Biochemist: How does a small protein grip a surface that mixes oily side chains, positive charges and exposed backbone, when every polar group it buries must give up water? The target is the ubiquitin-like protein ATG12 from Phaeosphaeria nodorum.

Its sequence is: MSAQEERIPEDDDTTEAPLTMAASVVLTNLPRDASKALETAGSLNVQKITVRLHPIGSAPALTQRVFKLSTNQRFDTIVRFLRKRLGVKEHESVFCYVGSVFAPGLDEGVGGLWSGEELVVGYAMAPAFG

The starting minibinder, 87 residues long, is: NELSEKDFKESELTSNFLDFEDGSLYIEASLKLKDKSGKSYRVDMEVSKDGTVIADAYDENGNHVDPDYLRKLTYLVINLIIKRLNQ

Structural biologist: All structures and binding effects here come from computation, so none should be taken as a laboratory measurement. The starting binder, our current lead, has no reliably predicted position on ATG12.

Biochemist: What does Asp19 to Ile do in the binder's first strand?

Structural biologist: Asp19 has no assignable partner, and computed binding stays equally poor. Trading its charge for a hydrocarbon leaves the placement uncertain.

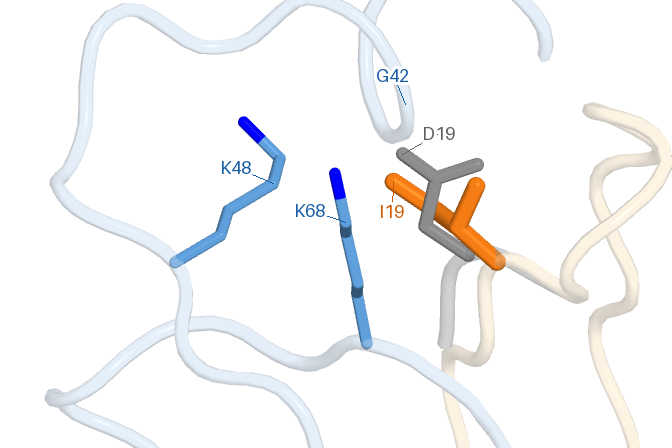
Asp19 to Ile near target Gly42, Lys48 and Lys68, with the old side chain gray, the new one orange and target residues blue. Each close-up shows one of several predicted models, with close polar atoms joined by dashes; the description keeps to bonds found in a majority of the models.

Biochemist: What about Asn16 to Gln in the first strand, Asp56 to Met in the fourth and Ile78 to Leu in the helix?

Structural biologist: None of the original three has dependable contacts. Computed binding is no better, and no convincing complex emerges.

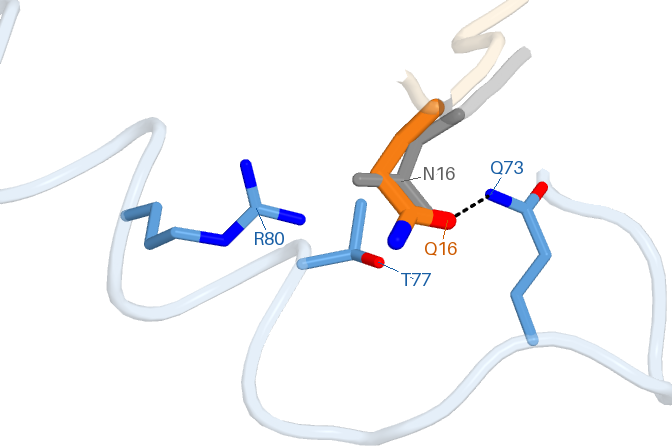
Asn16 to Gln beside target Gln73, Thr77 and Arg80.

Biochemist: And Asn16 to Ser alone?

Structural biologist: Computed binding remains just as low. A smaller polar side chain does not settle the binder either.

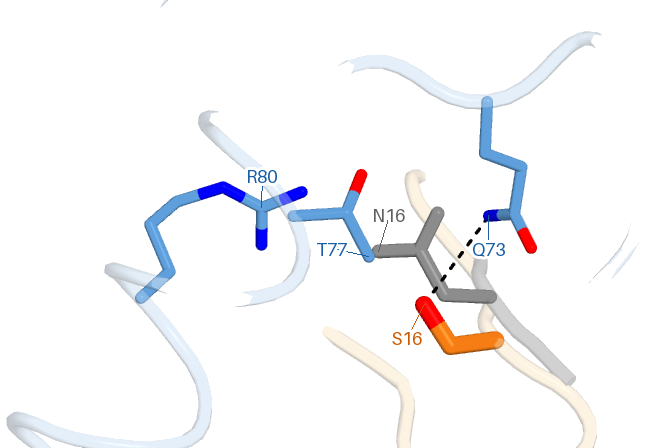
Asn16 to Ser with target Gln73, Thr77 and Arg80.

Biochemist: Suppose Phe17 to Met, in the first strand, joins Leu25 to Glu and Tyr26 to Ser in the second?

Structural biologist: Their original partners are unknown. Computed binding does not move, and with two fewer aromatic rings the binder still lacks a clear position.

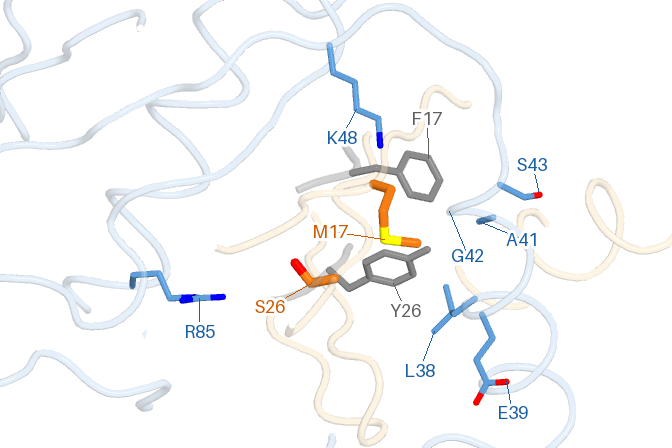
Phe17 to Met and Tyr26 to Ser, with target residues including Leu38, Gly42 and Arg85.

Biochemist: How about Phe20 to Asp in the first strand, Asp22 to Glu in the following loop, and Asp56 to Asn?

Structural biologist: Again there are no trustworthy contacts to start from, and computed binding stays poor. The docking remains unresolved.

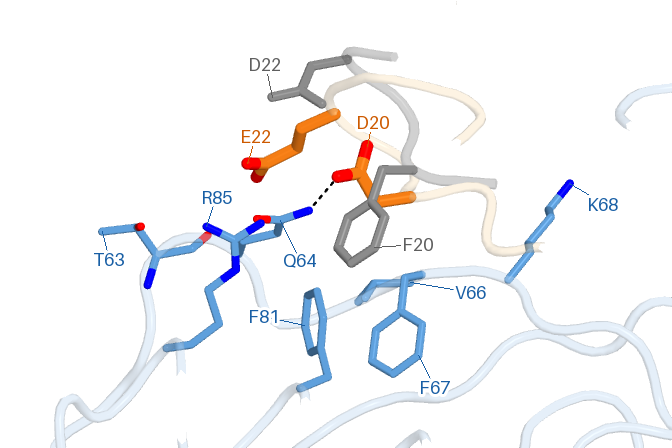
Phe20 to Asp and Asp22 to Glu near target Gln64, Val66, Phe67 and Phe81.

Biochemist: And Phe20 to Tyr, which keeps the ring?

Structural biologist: The added hydroxyl makes no difference to computed binding or to the uncertain placement. The starting design remains the current lead.

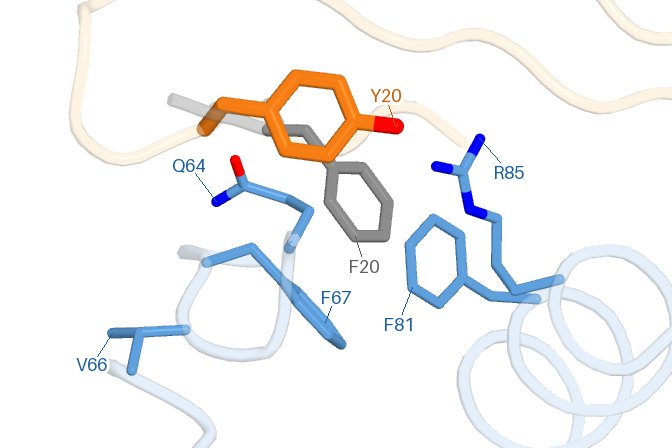
Phe20 to Tyr beside target Gln64, Phe67 and Phe81.

Biochemist: What follows from Leu18 to Phe and Asp19 to Glu in the first strand, with Asp56 to Lys?

Structural biologist: The old residues have no definable contacts. Computed binding goes up sharply, making this variant the current lead. Binder Phe18 nestles among target Phe67, Leu69, Thr77 and Phe81. Binder Glu19 forms a salt bridge with target Lys48 and lies against target Lys68, sharing a backbone hydrogen bond with it, while binder Lys56 meets target Met21. Aromatic burial beside paired backbones plausibly anchors the complex, but no single mutation can take the credit.

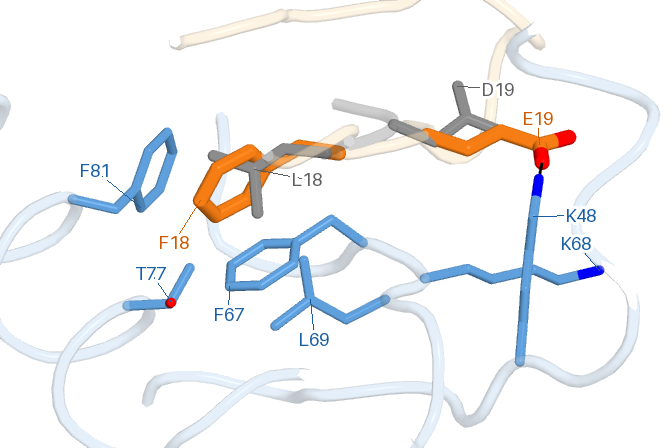
Leu18 to Phe and Asp19 to Glu with target Lys48, Phe67, Lys68, Leu69, Thr77 and Phe81.

Biochemist: What if Glu19 to Asp and Lys56 to Asp accompany Leu76 to Phe in the helix?

Structural biologist: The first two hold the contacts just described, and Leu76 has no persistent partner. Computed binding goes down. The binder shifts, with its Asp19 still bridging to target Lys48, its Asp56 hydrogen bonding to target Ser24, and its Phe76 unengaged. Since binder Phe18 remains, that ring apparently cannot secure the whole gain in this setting.

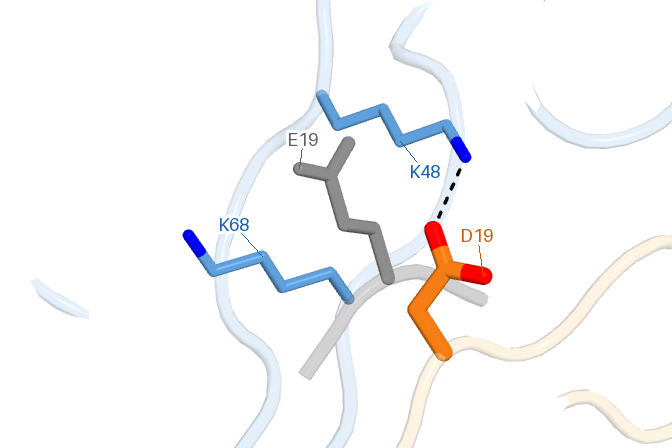
Glu19 to Asp beside target Lys48 and Lys68.

Biochemist: What about Glu46 to Tyr in the third strand?

Structural biologist: Glu46 pairs with the charge of target Lys84. Computed binding is about the same, so the current lead stands. In a shifted complex, the tyrosine hydrogen bonds to target Gln64 and Arg85, perhaps compensating for the lost salt bridge.

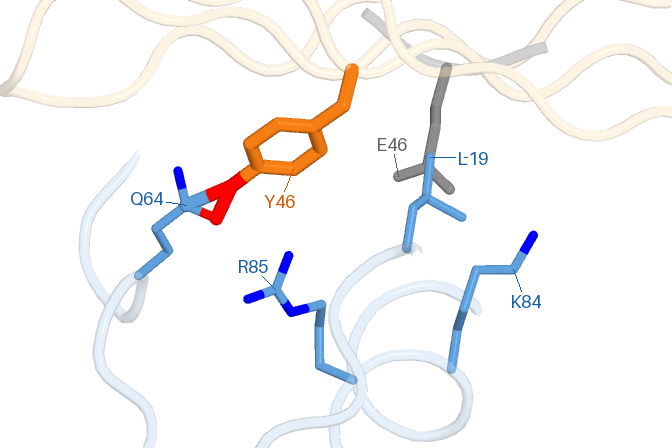
Glu46 to Tyr with target Gln64, Lys84 and Arg85.

Biochemist: And Ile82 to Val in the helix?

Structural biologist: Ile82 rests on target Ala34 and Ala37. Computed binding hardly changes. Valine reaches only the latter, suggesting some tolerance for a smaller hydrophobic group, but it is not retained.

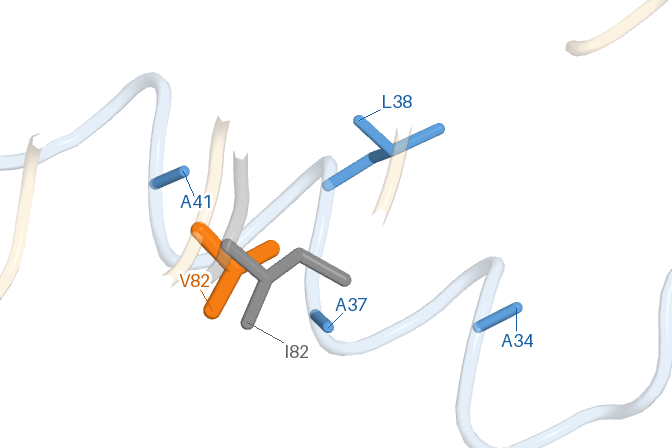
Ile82 to Val near target Ala34 and Ala37.

Biochemist: How does Ala55 to Ile in the fourth strand fare with Thr74 to Trp and Ile78 to Phe in the helix?

Structural biologist: Ala55 pairs its backbone with target Val25, while the other two touch target Leu27 and Leu38, respectively. Computed binding goes down steeply, and the binder can no longer be placed reliably. All three side chains grow, so crowding is plausible, though the culprit is unclear.

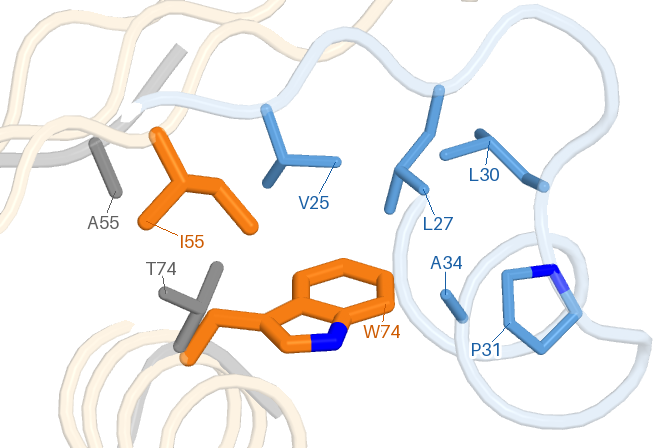
Ala55 to Ile and Thr74 to Trp near target Val25, Leu27 and Leu30.

Biochemist: Take Lys56 to Asn and Tyr58 to Trp in the fourth strand, plus Tyr75 to Leu in the helix.

Structural biologist: The first two contact target Met21, and Tyr75 covers target Leu27, Leu30 and Pro31. Computed binding probably goes down. The binder moves, its Asn56 meeting target Pro18, which the tryptophan only grazes, and its Leu75 keeps just target Leu27. Thinner hydrophobic coverage may be responsible.

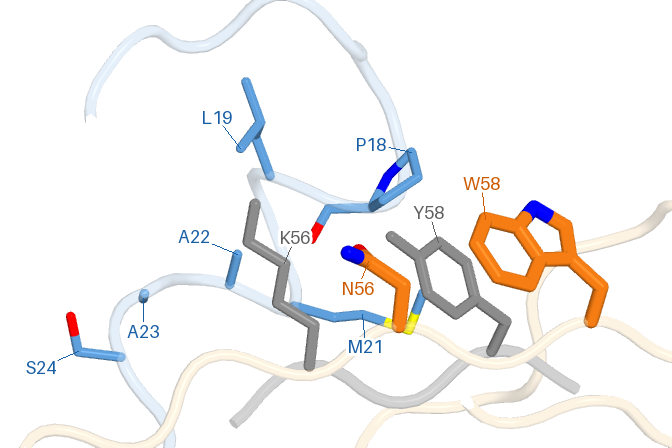
Lys56 to Asn and Tyr58 to Trp with target Pro18, Leu19 and Met21.

Biochemist: What does Leu25 to His do?

Structural biologist: Leu25 only brushes target Leu38, Glu39 and Gly42. Computed binding holds roughly steady, and leucine stays. Histidine contacts target Gly42 and Ser43 and hydrogen bonds to the glycine's backbone, which may merely repay the cost of shedding water.

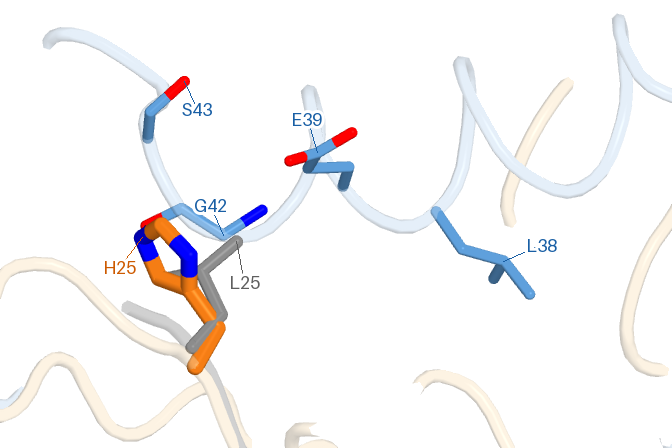
Leu25 to His beside target Leu38, Glu39, Gly42 and Ser43.

Biochemist: And Thr14 to Glu and Phe17 to Ile in the first strand, with Ala55 to Gly?

Structural biologist: Thr14 has no lasting contact, Phe17 lies on target Gly42, and Ala55 bonds to target Val25. Computed binding goes up slightly, and all three mutations enter the current lead. Binder Glu14 remains unengaged, binder Ile17 and Leu25 meet target Ala41, and the glycine preserves the backbone bond. A better fit against the target helix is one possible explanation.

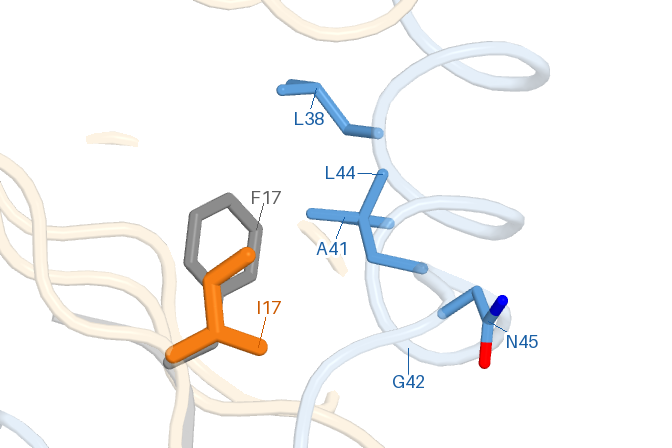
Phe17 to Ile near target Leu38, Ala41 and Gly42.

Biochemist: What about Glu28 to Tyr, Val47 to Ile and Lys56 to Thr, in the second, third and fourth strands?

Structural biologist: Glu28 forms a salt bridge with target Arg80, Val47 touches target Leu38, and Lys56 now touches target Ser24. This variant sends computed binding down. As the binder shifts, isoleucine meets target Leu27, tyrosine skims target Arg80 and Lys84, and threonine scarcely reaches target Leu19 and Met21. The lost charge pair and looser packing could both contribute.

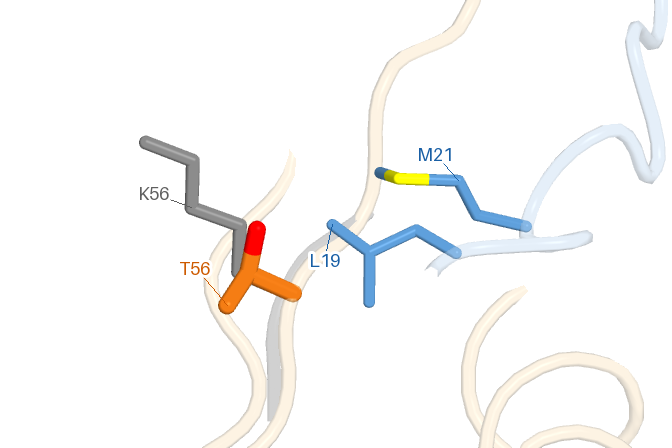
Lys56 to Thr near target Leu19 and Met21, with the old binder superimposed on the new pose.

Biochemist: And Ile27 to Trp in the second strand?

Structural biologist: Ile27 lightly contacts target Leu38 and Ala41. Computed binding goes down a little. Tryptophan presses against that leucine, but binder Leu25 loses target Ala41 and Gly42, and binder Tyr26 loses target Phe81. The bulky ring seems to displace its neighbors.

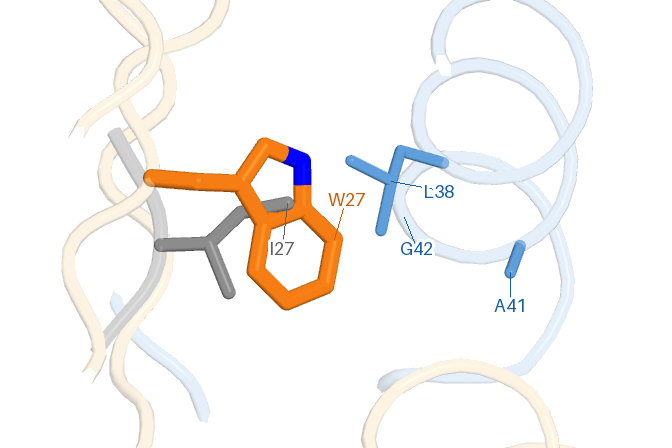
Ile27 to Trp beside target Leu38, Ala41 and Gly42.

Biochemist: What happens with Glu19 to Ile?

Structural biologist: Glu19 still engages target Lys48 and Lys68. Computed binding is essentially unchanged, and glutamate stays. Isoleucine lies against target Gly42 and Lys48 and keeps the backbone bond to target Lys68, so packing can apparently replace this salt bridge.

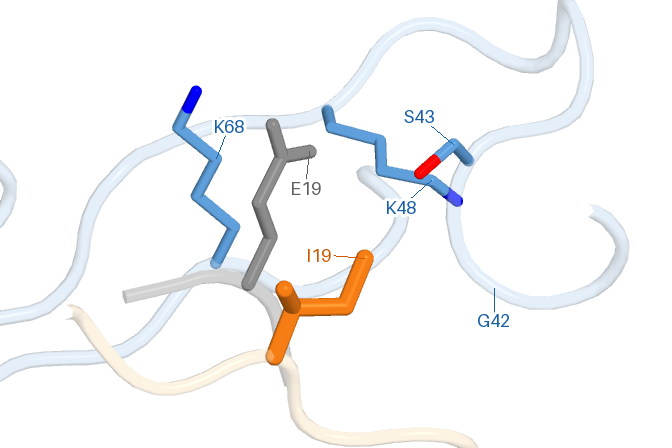
Glu19 to Ile with target Gly42, Lys48 and Lys68.

Biochemist: And Asn16 to Arg?

Structural biologist: Asn16 sits against target Gln73 and Thr77. Computed binding goes up, and this becomes the current lead. Arginine contacts target Thr77 and Arg80, bringing like charges together, while binder Glu28 loses its bridge to that target arginine. Local contacts thus explain the gain poorly. It may arise farther away, where binder Ala57 gains a backbone bond to target Ala22 and binder Tyr58 meets target Thr20 and Met21.

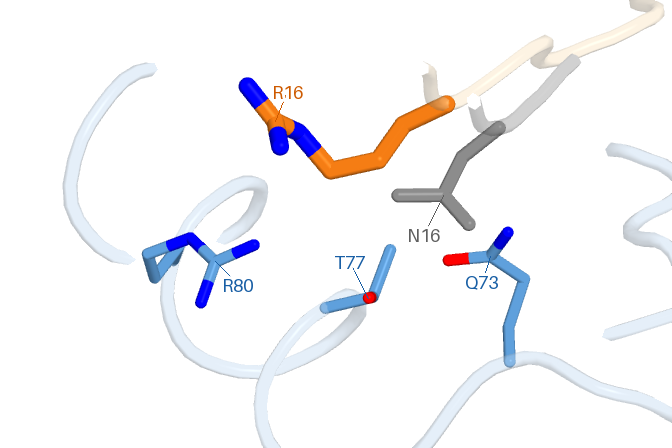
Asn16 to Arg beside target Gln73, Thr77 and Arg80.

Biochemist: What about Ala57 to Met in the fourth strand?

Structural biologist: Ala57 shares backbone bonds with target Ala22 and Ala23. Computed binding stays about level, so alanine is kept. Methionine has no stable contact, but the binder shifts, and salt bridges from its Glu14 and Glu28 to target Arg74 and Arg80, respectively, may compensate.

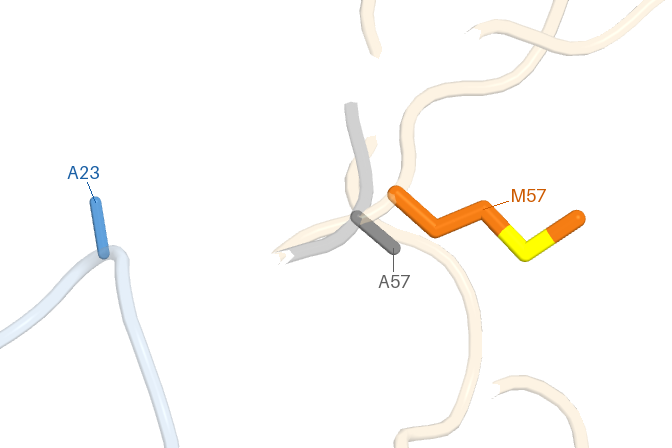
Ala57 to Met near target Ala23.

Biochemist: Which design is best overall?

Structural biologist: The one combining Thr14 to Glu, Asn16 to Arg, Phe17 to Ile, Leu18 to Phe, Asp19 to Glu, Ala55 to Gly and Asp56 to Lys. Its computed binding is far above the start's, with moderate confidence in the interface.

Its sequence is: NELSEKDFKESELESRIFEFEDGSLYIEASLKLKDKSGKSYRVDMEVSKDGTVIGKAYDENGNHVDPDYLRKLTYLVINLIIKRLNQ

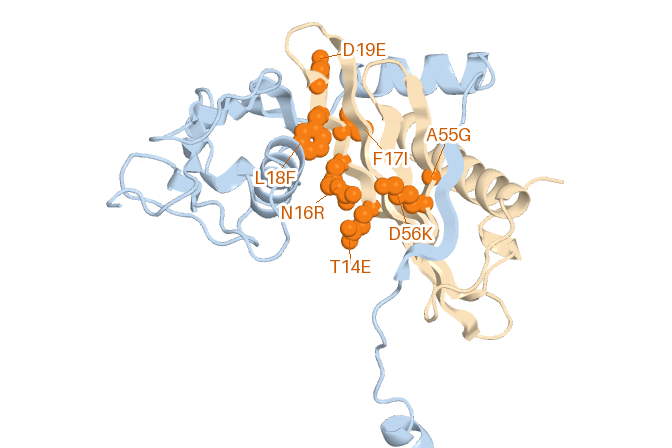
The whole final complex, with the target pale blue, the binder pale orange and side chains that differ from the start as orange spheres.

Biochemist: So what does this target want from a binder?

Structural biologist: The predictions favor aromatic rings at binder positions 18 and 20, against target Phe67 and Phe81. Beside them, position 19 supplies a backbone bond with either Glu or Ile, and position 16 prefers Arg to Asn. The binder's fourth strand pairs with the target backbone between Thr20 and Leu27, carrying a small residue at 55, Lys at 56 and Tyr at 58. From the binder's helix, Tyr75, Ile78 and Ile82 cover the hydrophobic surface running from target Leu27 to Leu38, while binder Glu28 and Glu46 complement target Lys84.

The predictions discourage Trp at binder position 27 and enlarging 55, 74 and 78 together. Replacing binder Lys56 also looks risky, although other mutations always accompany that change.